# Reading a Metalloendopeptidase Surface, One Swap at a Time

The target is a metalloendopeptidase from a Flavobacteriaceae bacterium, a member of the metal-dependent enzymes that cut protein chains; the sequence may be one domain of it. The binder is a 65-residue miniprotein.

Target: MKEIKVKNNRLISFSRKSDLEKAERVRKLIQEVVNDEHFRNEILNADFKDRRFVDENNNTTDINDNEIILQKIISGKEQYTGEKEDFEWDLRVTLYRSLTSEIGHRSRETIFTKKKKFRNMSERYIASHWIHEYMHVIGFTHDYKRTNIRPYSIPYLVGTIASNTLETKDYDFLT

The site is a mixed surface. Strands supply greasy Ile12, Leu95 and Phe112, aromatic Tyr96, and polar Thr94, His105, Ser107 and Thr110. Around them lie the positive charges of Arg10, Arg97, Arg108 and Lys115, and loops carrying Ser13, Tyr80, Ser98 and Leu99.

Starting binder: MPDLDIRAAERVIAERYGLSMQEEAHHYYLLAYVLVYDEAVDAGLDLSEEEFMRAVEEKFNRLKQ

Here is the predicted structure of the unmutated complex.
């Protein structure tokens, strides 16, 4: 399968050197997991209960073939930047301050991550969060409200698959 | 200043400027909103709603370029 390049394309409000260093470690984790055979096989075999894809014209379709879902993930085609399929994830992250309980948010091509959460949560947790939000950048969606199917939407379940893959694998960034 | 709630900020921008959350302009207003809030907190400023939104407009114009 084609290798995905993961880049921290735009980092805003990473005001400490340690923020930038953590972002690089998170980038490496994401690159390792999204190219991992287990991660990709888990996606091919996943029972997504919510398969909605929203294109740049705001048209919603259901993708019933997991190979098509995986190909969209691998291709790195983003809905909002005009980028062609280049097998590259361009992570665009802005840190922000908030007291709400959510870890973050996505608006168009930008992942918004709570600054306090970014600094205090594990790299695995942040990697899973950025993968989840990047699924929205590709065009996948889920219910806004907590529903019984929301954990089995593409953004949530892919994020969970990524977190589980990272937990069970020894990646080269260690030593 | 009140605590930032990013979902409330999305609604404020949509209502004030008549923009849907799918529009590029809405996105740049949201980015400007978040950045101005962060800067005001760092500076210890207590901006009024109108002072805050004027700063958001100014930031938006710079980000769009």
């Amino acid at each position: 399968m084609k290798e995905i390049k993961v880049k921290n394309n735009r980092l805003i409000s990473f005001s400490r050197k340690s923020d930038l260093e953590k972002a690089e470690r998170v980038r490496k984790l994401i690159q390792e997991v999204v190219n991992d055979e287990h991660f990709r096989n888990e996606i091919l075999n996943a029972d997504f209960k919510d398969r909605r894809f929203v294109d740049e014209n705001n048209n919603t379709t259901d993708i019933n073939d997991n190979e098509i879902i995986l190909q969209k993930i691998i291709s790195g085609k983003e809905q909002y930047t005009g980028e062609k399929e280049d097998f590259e994830w361009d992570l665009r992250v802005t840190l922000y301050r908030s007291l709400t309980s959510e870890i973050g948010h996505r608006s168009r091509e930008t992942i918004f991550t709570k600054k306090k959460k970014f600094r205090n949560m594990s790299e695995r947790y942040i990697a899973s969060h950025w993968i989840h939000e990047y699924m929205h950048v590709i065009g996948f969606t889920h219910d806004y409200k907590r529903t019984n199917i929301r954990p089995y939407s593409i953004p949530y379940l892919v994020g969970t698959i990524a977190s589980n893959t990272l937990e069970t694998k020894d990646y080269d960034f260690l030593t | 200043m009140p605590d930032l709630d990013i979902r409330a900020a999305e609604r404020v921008i949509a209502e004030r400027y008549g923009l849907s959350m799918q529009e590029e302009a809405h996105h740049y207003y949201l980015l400007a909103y978040v950045l101005v809030y962060d800067e005001a907190v760092d500076a210890g400023l207590d901006l009024s709603e109108e002072e805050f939104m004027r700063a958001v407009e100014e930031k938006f114009n710079r980000l769009k370029q």

The structures and outcomes below are all computed by a model; they are plausible, but no experiment has checked them. In the starting design, the model does not settle where the binder sits, so its contacts cannot be read reliably.

## The middle of helix 2

Trial 1. Three swaps are made together: p.Glu10Gln in the binder's helix 1, and p.Val34Ala and p.Asp42Glu in its helix 2. None of the old residues has a dependable contact. What does the trio do?

Prediction: a predicted loss, so the starting design remains the current lead. The binder's placement is still unsettled, and the contacts cannot explain the result or divide the blame.

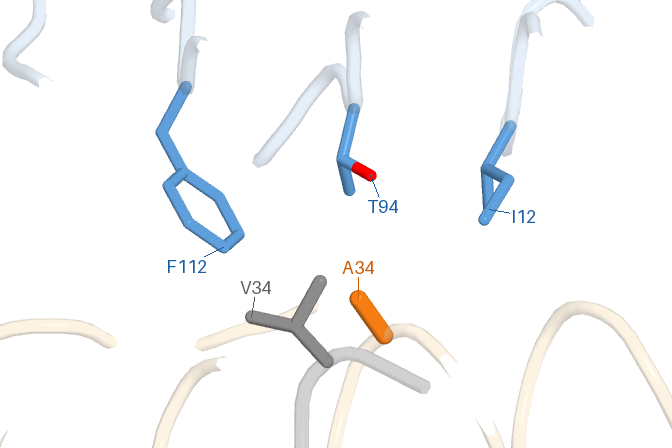
Close-up of p.Val34Ala near target Ile12, Thr94 and Phe112, with the old binder laid onto the new pose; the old side chain is gray, the new one orange and the target's residues blue. Throughout, dashed lines are the polar contacts of just the one model drawn; the description keeps to bonds found in a majority of the models.

Trial 2. Binder Leu31, in helix 2, also starts without a dependable contact. The swap is p.Leu31Ile, one greasy side chain for another of equal size but different branching. Does shape alone matter?

Prediction: the swap is predicted to boost binding by a large margin, and it becomes the current lead. Ile31 now rests against the target's Phe112. A likely reason is that the branched side chain suits this greasy spot better.

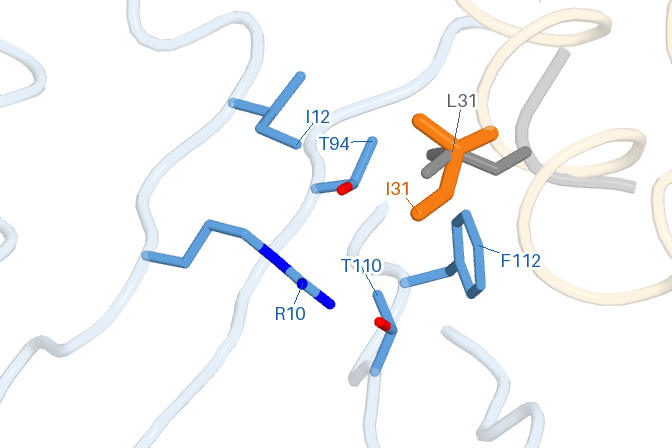
Close-up of p.Leu31Ile near target Arg10, Ile12, Thr94, Thr110 and Phe112.

## The connecting loop and the start of helix 2

Trial 3. Binder Gln22 lies in the loop between the helices, where its backbone hydrogen-bonds to the target's Arg108. The swap is p.Gln22Glu, which adds a negative charge. How does it fare?

Prediction: predicted binding is weaker, and the lead is unchanged. The backbone bond to Arg108 survives, while binder Asp38, farther along, loses its contact with Arg97. Since a negative charge should suit Arg108, the local contacts do not explain the loss.

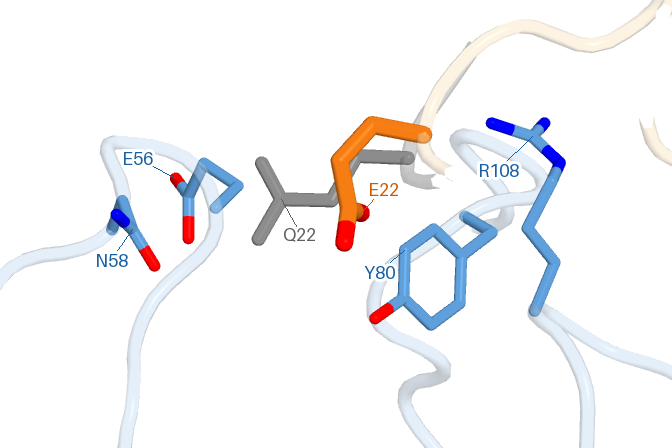
Close-up of p.Gln22Glu near target Glu56, Asn58, Tyr80 and Arg108.

Trial 4. Binder His27, near the start of helix 2, lies against the target's Arg108, Glu109 and Thr110 and hydrogen-bonds to Thr110. The swap is p.His27Thr. What does a smaller polar side chain do here?

Prediction: a large predicted gain, and the swap is carried forward. Thr27 leaves those neighbors to hydrogen-bond with Ser107 and nestle against it, while binder Tyr28 gains a hydrogen bond to Arg10. Probably the compact, polar threonine is a better match for the small serine.

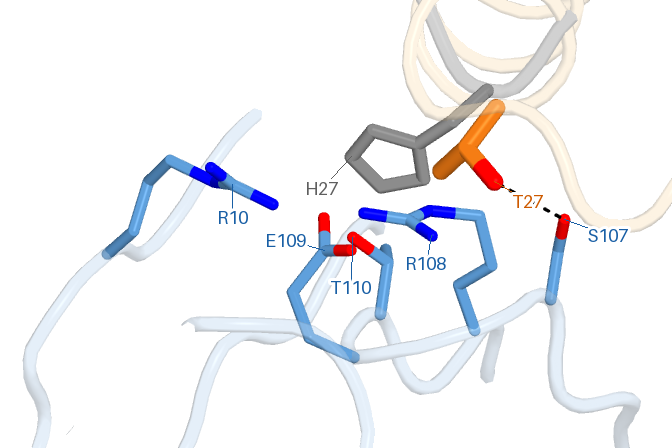
Close-up of p.His27Thr near target Arg10, Ser107, Arg108, Glu109 and Thr110.

## The N-terminal loop and the face of helix 2

Trial 5. Binder Asp3, in the N-terminal loop, hydrogen-bonds to the backbone of the target's Leu99 and rests against that residue. The swap is p.Asp3Gln. Can a longer, uncharged side chain stand in?

Prediction: the swap is predicted to be strongly damaging, and it is dropped. Gln3 only grazes Leu99. Binder Leu4 also loses its backbone hydrogen bond to Ser98, and Thr27 its close fit against Ser107. The short, charged aspartate seems to suit this spot in a way glutamine does not.

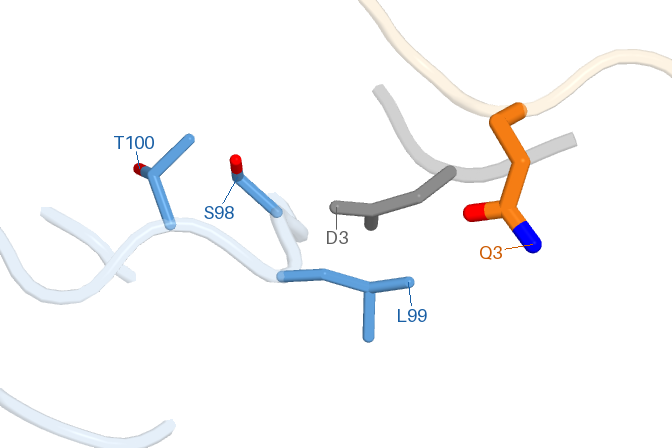
Close-up of p.Asp3Gln near target Ser98, Leu99 and Thr100.

Trial 6. Binder Ile31 now touches the target's Ile12, Thr110 and Phe112. The swap is p.Ile31Leu, which restores the starting residue in the improved design. Does the choice still matter?

Prediction: a large predicted loss, so Ile31 stays. Leu31 keeps Ile12 and Phe112 but exchanges Thr110 for Thr94. Thr27 loses Ser107 and Tyr28 loses Arg10, though Glu10 gains a hydrogen bond to Ser107 and Met21 new contacts with Arg108. The difference in branching likely shifts how the helix sits.

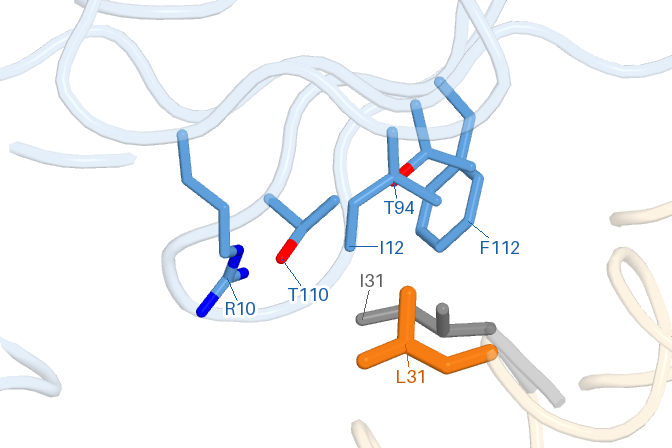
Close-up of p.Ile31Leu near target Arg10, Ile12, Thr94, Thr110 and Phe112.

Trial 7. Binder Glu24, at the start of helix 2, makes only light contact with the target's Arg108. The swap is p.Glu24Gln, which removes the charge and keeps the size. Is so slight a contact worth anything?

Prediction: predicted binding is far weaker, and the lead stands. Gln24 touches Arg108 just as lightly, but elsewhere Thr27 and Tyr28 lose their bonds to Ser107 and Arg10, as in trial 6. A plausible reason is the loss of a negative charge near a positive arginine.

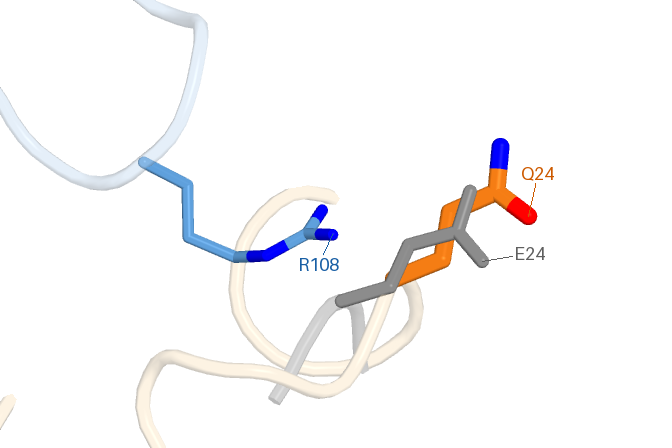
Close-up of p.Glu24Gln near target Arg108.

Trial 8. Binder His26, also in helix 2, brushes the target's Ser107. The swap is p.His26Val, polar to greasy. What follows?

Prediction: the swap is predicted to be harmful, and it is not kept. Val26 has no lasting contact with the target. Glu10 gains a hydrogen bond to Ser107, and Thr27 gains one to that residue's backbone, yet neither makes up the difference. Perhaps a greasy side chain is poorly matched to this polar spot.

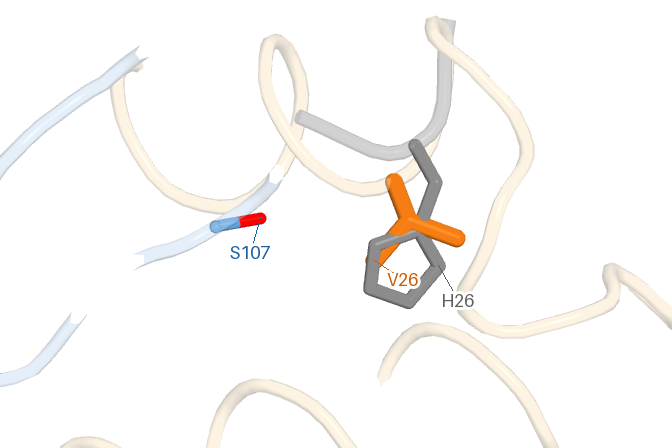
Close-up of p.His26Val near target Ser107.

## Both loops and helix 1

Trial 9. Three swaps arrive together: p.Asp3Ile, p.Met21Trp and p.Glu24Gln. In the binder, Asp3 bonds to the backbone of the target's Leu99 and rests against it, while Met21 and Glu24 each lightly touch Arg108. What is the combined effect?

Prediction: the trio is predicted to diminish binding greatly, and the lead holds. Ile3 still leans on Leu99 but cannot hydrogen-bond through its side chain. Trp21 reaches Tyr80, Gln24 sits more fully against Arg108, and Leu4 loses Tyr96. Losing two negative charges may contribute, but the separate shares are unknown.

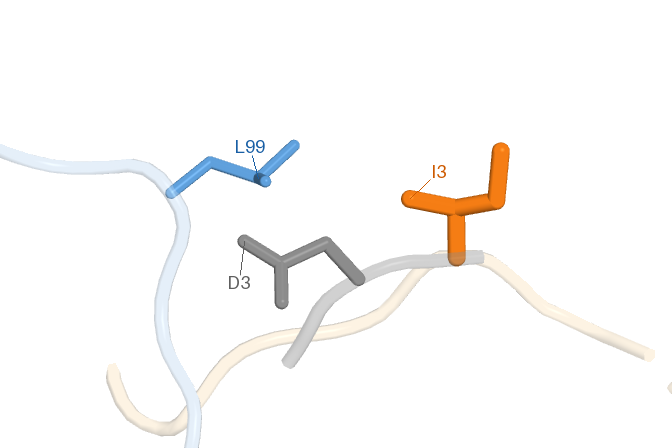
Close-up of p.Asp3Ile near target Leu99, with the old binder laid onto the new pose.

Trial 10. Another trio: p.Glu10Asp in helix 1, with p.Gln22Glu and p.Glu23Ser in the connecting loop. Binder Glu10 hydrogen-bonds to the target's His105 and lies against it, Gln22 bonds to Arg108 through its backbone, and Glu23 skims Arg108. How do they do together?

Prediction: the set is predicted to be advantageous, a plain gain, and all three swaps are carried forward. Asp10 keeps the hydrogen bond to His105 with less surface contact. Glu22 keeps its backbone bond and adds a hydrogen bond to Tyr80; Ser23 still only skims Arg108. The Tyr80 bond may help, but no single swap can claim the gain.

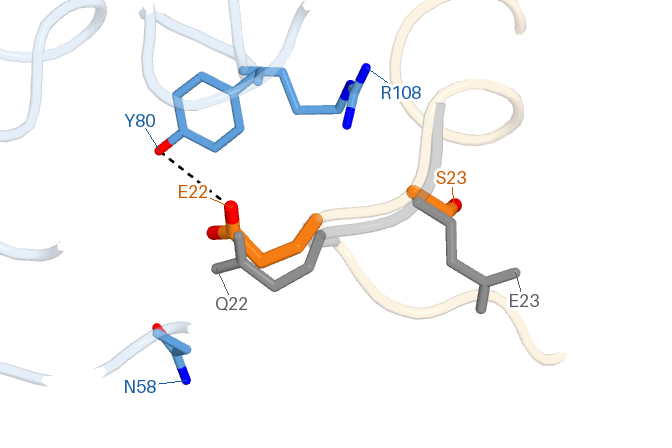
Close-up of p.Gln22Glu and p.Glu23Ser near target Asn58, Tyr80 and Arg108.

## From Tyr80 across to Arg97

Trial 11. The swaps are p.Glu22Ser, p.Tyr28Phe and p.Val41Ala. In the binder, Glu22 bonds to the target's Tyr80 and, through its backbone, to Arg108; Tyr28 hydrogen-bonds to Arg10; Val41 rests against Arg97. What happens when all three are trimmed?

Prediction: a predicted loss, and the lead is retained. Ser22 keeps only the backbone bond, Phe28 merely brushes Arg10, and Ala41 hardly reaches Arg97. Asp3 gains contact with Ser98. Fewer polar groups probably means fewer hydrogen bonds, though the shares cannot be separated.

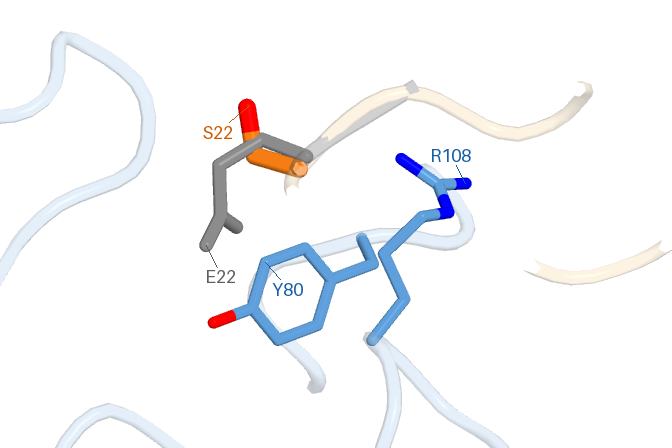
Close-up of p.Glu22Ser near target Tyr80 and Arg108.

Trial 12. Binder Val41, in helix 2, is tested alone with p.Val41Thr, a similar size but more polar. It starts out resting against the target's Arg97. Does it matter?

Prediction: the swap is predicted to be tolerated, with essentially no change, and the lead is kept. Thr41 has only a faint contact with Arg97. This suggests that Val41's greasy contact there contributes little.

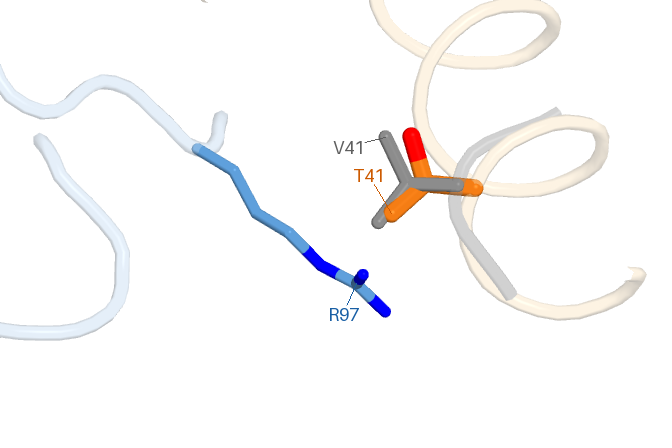
Close-up of p.Val41Thr near target Arg97.

Trial 13. Three greasy residues change: p.Leu4Met, p.Ile6Leu and p.Leu35Met. Binder Leu4 touches the target's Tyr96 and bonds to Ser98 through its backbone; Ile6 meets Tyr96, His105 and Phe112; Leu35 meets Ile12. Are greasy side chains interchangeable here?

Prediction: together they are predicted to be harmful, and none is kept. Met4 keeps its backbone bond but trades Tyr96 for Arg97 and Ser98; Leu6 and Met35 keep their neighbors. Val34 gains Phe112, while Asp3, Glu22 and Asp38 lose hydrogen bonds to Leu99, Tyr80 and Ser13. Altered side-chain shapes may disturb the fit, but the culprit is unclear.

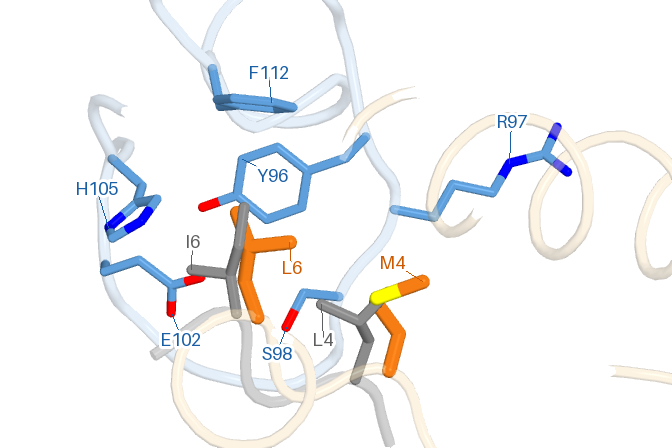
Close-up of p.Leu4Met and p.Ile6Leu near target Tyr96, Arg97, Ser98, Glu102, His105 and Phe112.

Trial 14. Binder Asp38, in helix 2, hydrogen-bonds to the target's Ser13 and forms salt bridges with Arg97 and Lys115. The swap is p.Asp38Arg. What does reversing the charge do?

Prediction: predicted binding is much weaker, and Asp38 stays. The model no longer settles on a placement for the binder. The likely reason is simple: a positive side chain would face two positive ones.

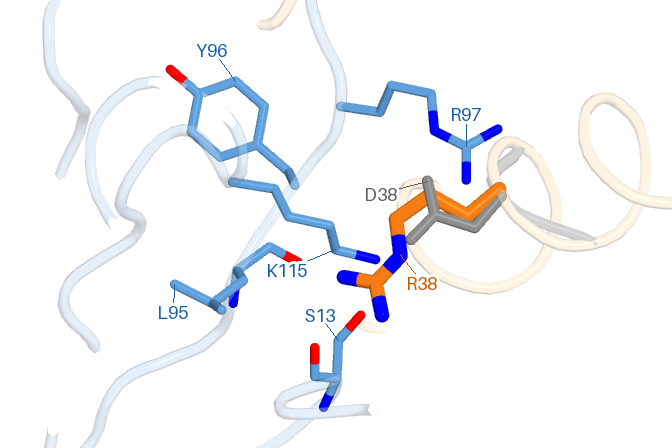
Close-up of p.Asp38Arg near target Ser13, Leu95, Tyr96, Arg97 and Lys115, with the variant laid onto the earlier design's pose.

## Back to the binder's N-terminus and the Arg108 edge

Trial 15. The swaps are p.Leu4Ser, p.Arg7Pro and p.Glu24Gln. In the binder, Leu4 touches the target's Tyr96 and bonds to Ser98 through its backbone, Arg7 grazes Glu102, Gly104 and His105, and Glu24 grazes Arg108. What is their joint effect?

Prediction: a large predicted loss, and the lead is unchanged. Ser4 bonds to the backbone of Arg97 instead, Pro7 keeps only a trace of Glu102, and Gln24 still grazes Arg108. Asp3 loses Leu99, and Glu22 loses Tyr80. Less greasy surface and less charge may both count; the trial cannot separate them.

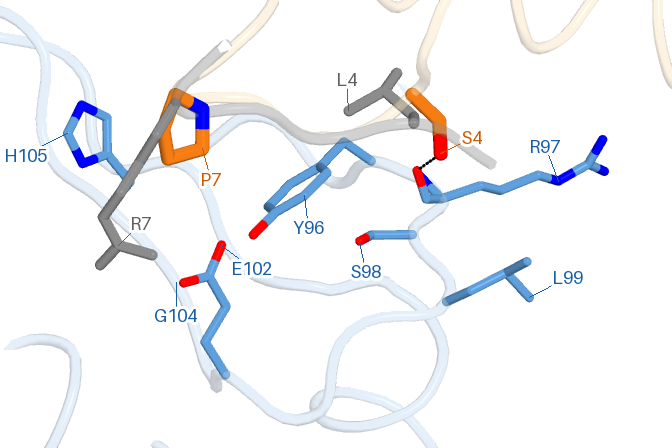
Close-up of p.Leu4Ser and p.Arg7Pro near target Tyr96, Arg97, Ser98, Leu99, Glu102, Gly104 and His105.

Trial 16. Binder Glu24, lightly touching the target's Arg108, is changed alone by p.Glu24Asp. The side chain is shorter but still negative. Is the charge enough?

Prediction: the swap is predicted to be harmless, about level with the lead, which stays in place. Asp24 forms a salt bridge with Arg108 but sits near negative Glu109, and Glu22 loses its bond to Tyr80. Keeping the negative charge is probably why little changes.

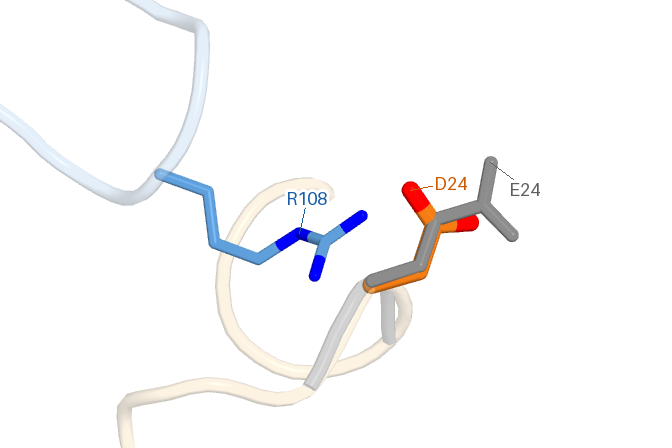
Close-up of p.Glu24Asp near target Arg108.

Trial 17. Binder Asp10, in helix 1, hydrogen-bonds to the target's His105. The swap is p.Asp10Lys, negative to positive. Can lysine take over?

Prediction: predicted binding is weaker, and Asp10 is kept. Lys10 still bonds to His105 and even lies against it, while Glu22 loses Tyr80. That same loss comes with no penalty in trial 16, so the contacts do not fully explain the result; the reversed charge is a possible reason.

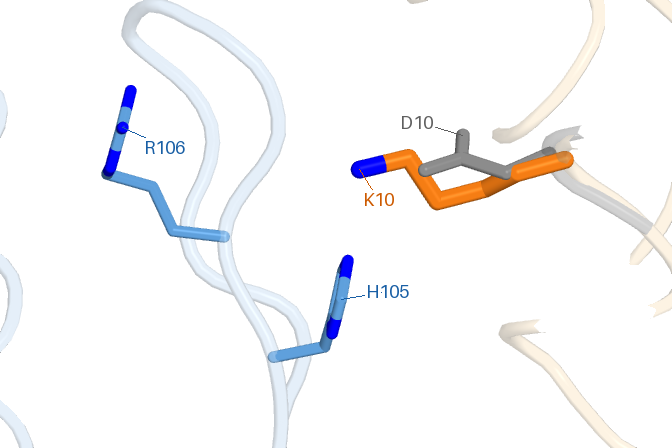
Close-up of p.Asp10Lys near target His105 and Arg106.

The overall best is the design from trial 10, with p.Glu10Asp, p.Gln22Glu, p.Glu23Ser, p.His27Thr and p.Leu31Ile. It is predicted to be far better than the start, and the model now places it with confidence.

Best design: MPDLDIRAADRVIAERYGLSMESEAHTYYLIAYVLVYDEAVDAGLDLSEEEFMRAVEEKFNRLKQ

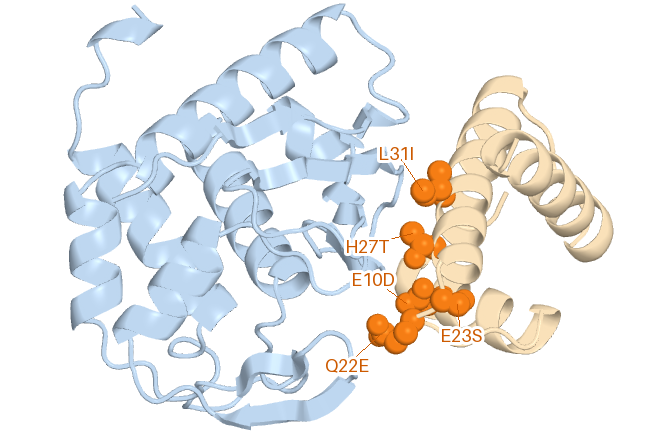
The whole final complex, with the target pale blue, the binder pale orange and the side chains that differ from the start shown as orange spheres.

## What this target wants from a binder

The predictions favor a greasy core along helix 2, facing the target's Ile12, Tyr96 and Phe112. Position 31 is the clearest case: isoleucine beats leucine in both directions. Leu30, Val34 and Leu35 join it, and Ile6 and Leu4 extend the patch. Changing Leu4, Ile6 and Leu35 together is unfavorable, but no one position is proven critical.

Around that core, they favor negative charge facing the target's arginines and lysine. Asp38 should stay acidic, since arginine there is predicted to be badly damaging. At position 24, glutamate and aspartate score alike in the model, while glutamine alone does much worse. Asp42 also pairs with Arg97, though it is tested only in a group.

Small and polar suits position 27, beside Ser107, and aspartate suits position 3, beside Leu99. Position 10 favors aspartate over lysine. Glu22 is less certain: it does poorly alone in an early design, yet belongs to a later winning set. Tyr28 offers Arg10 a hydrogen bond, but its worth is never isolated. Position 41 looks permissive, at least to threonine.

What the predictions advise against is removing or reversing the acids at 3, 24 and 38, placing valine at 26, and treating greasy side chains of equal size as equivalent.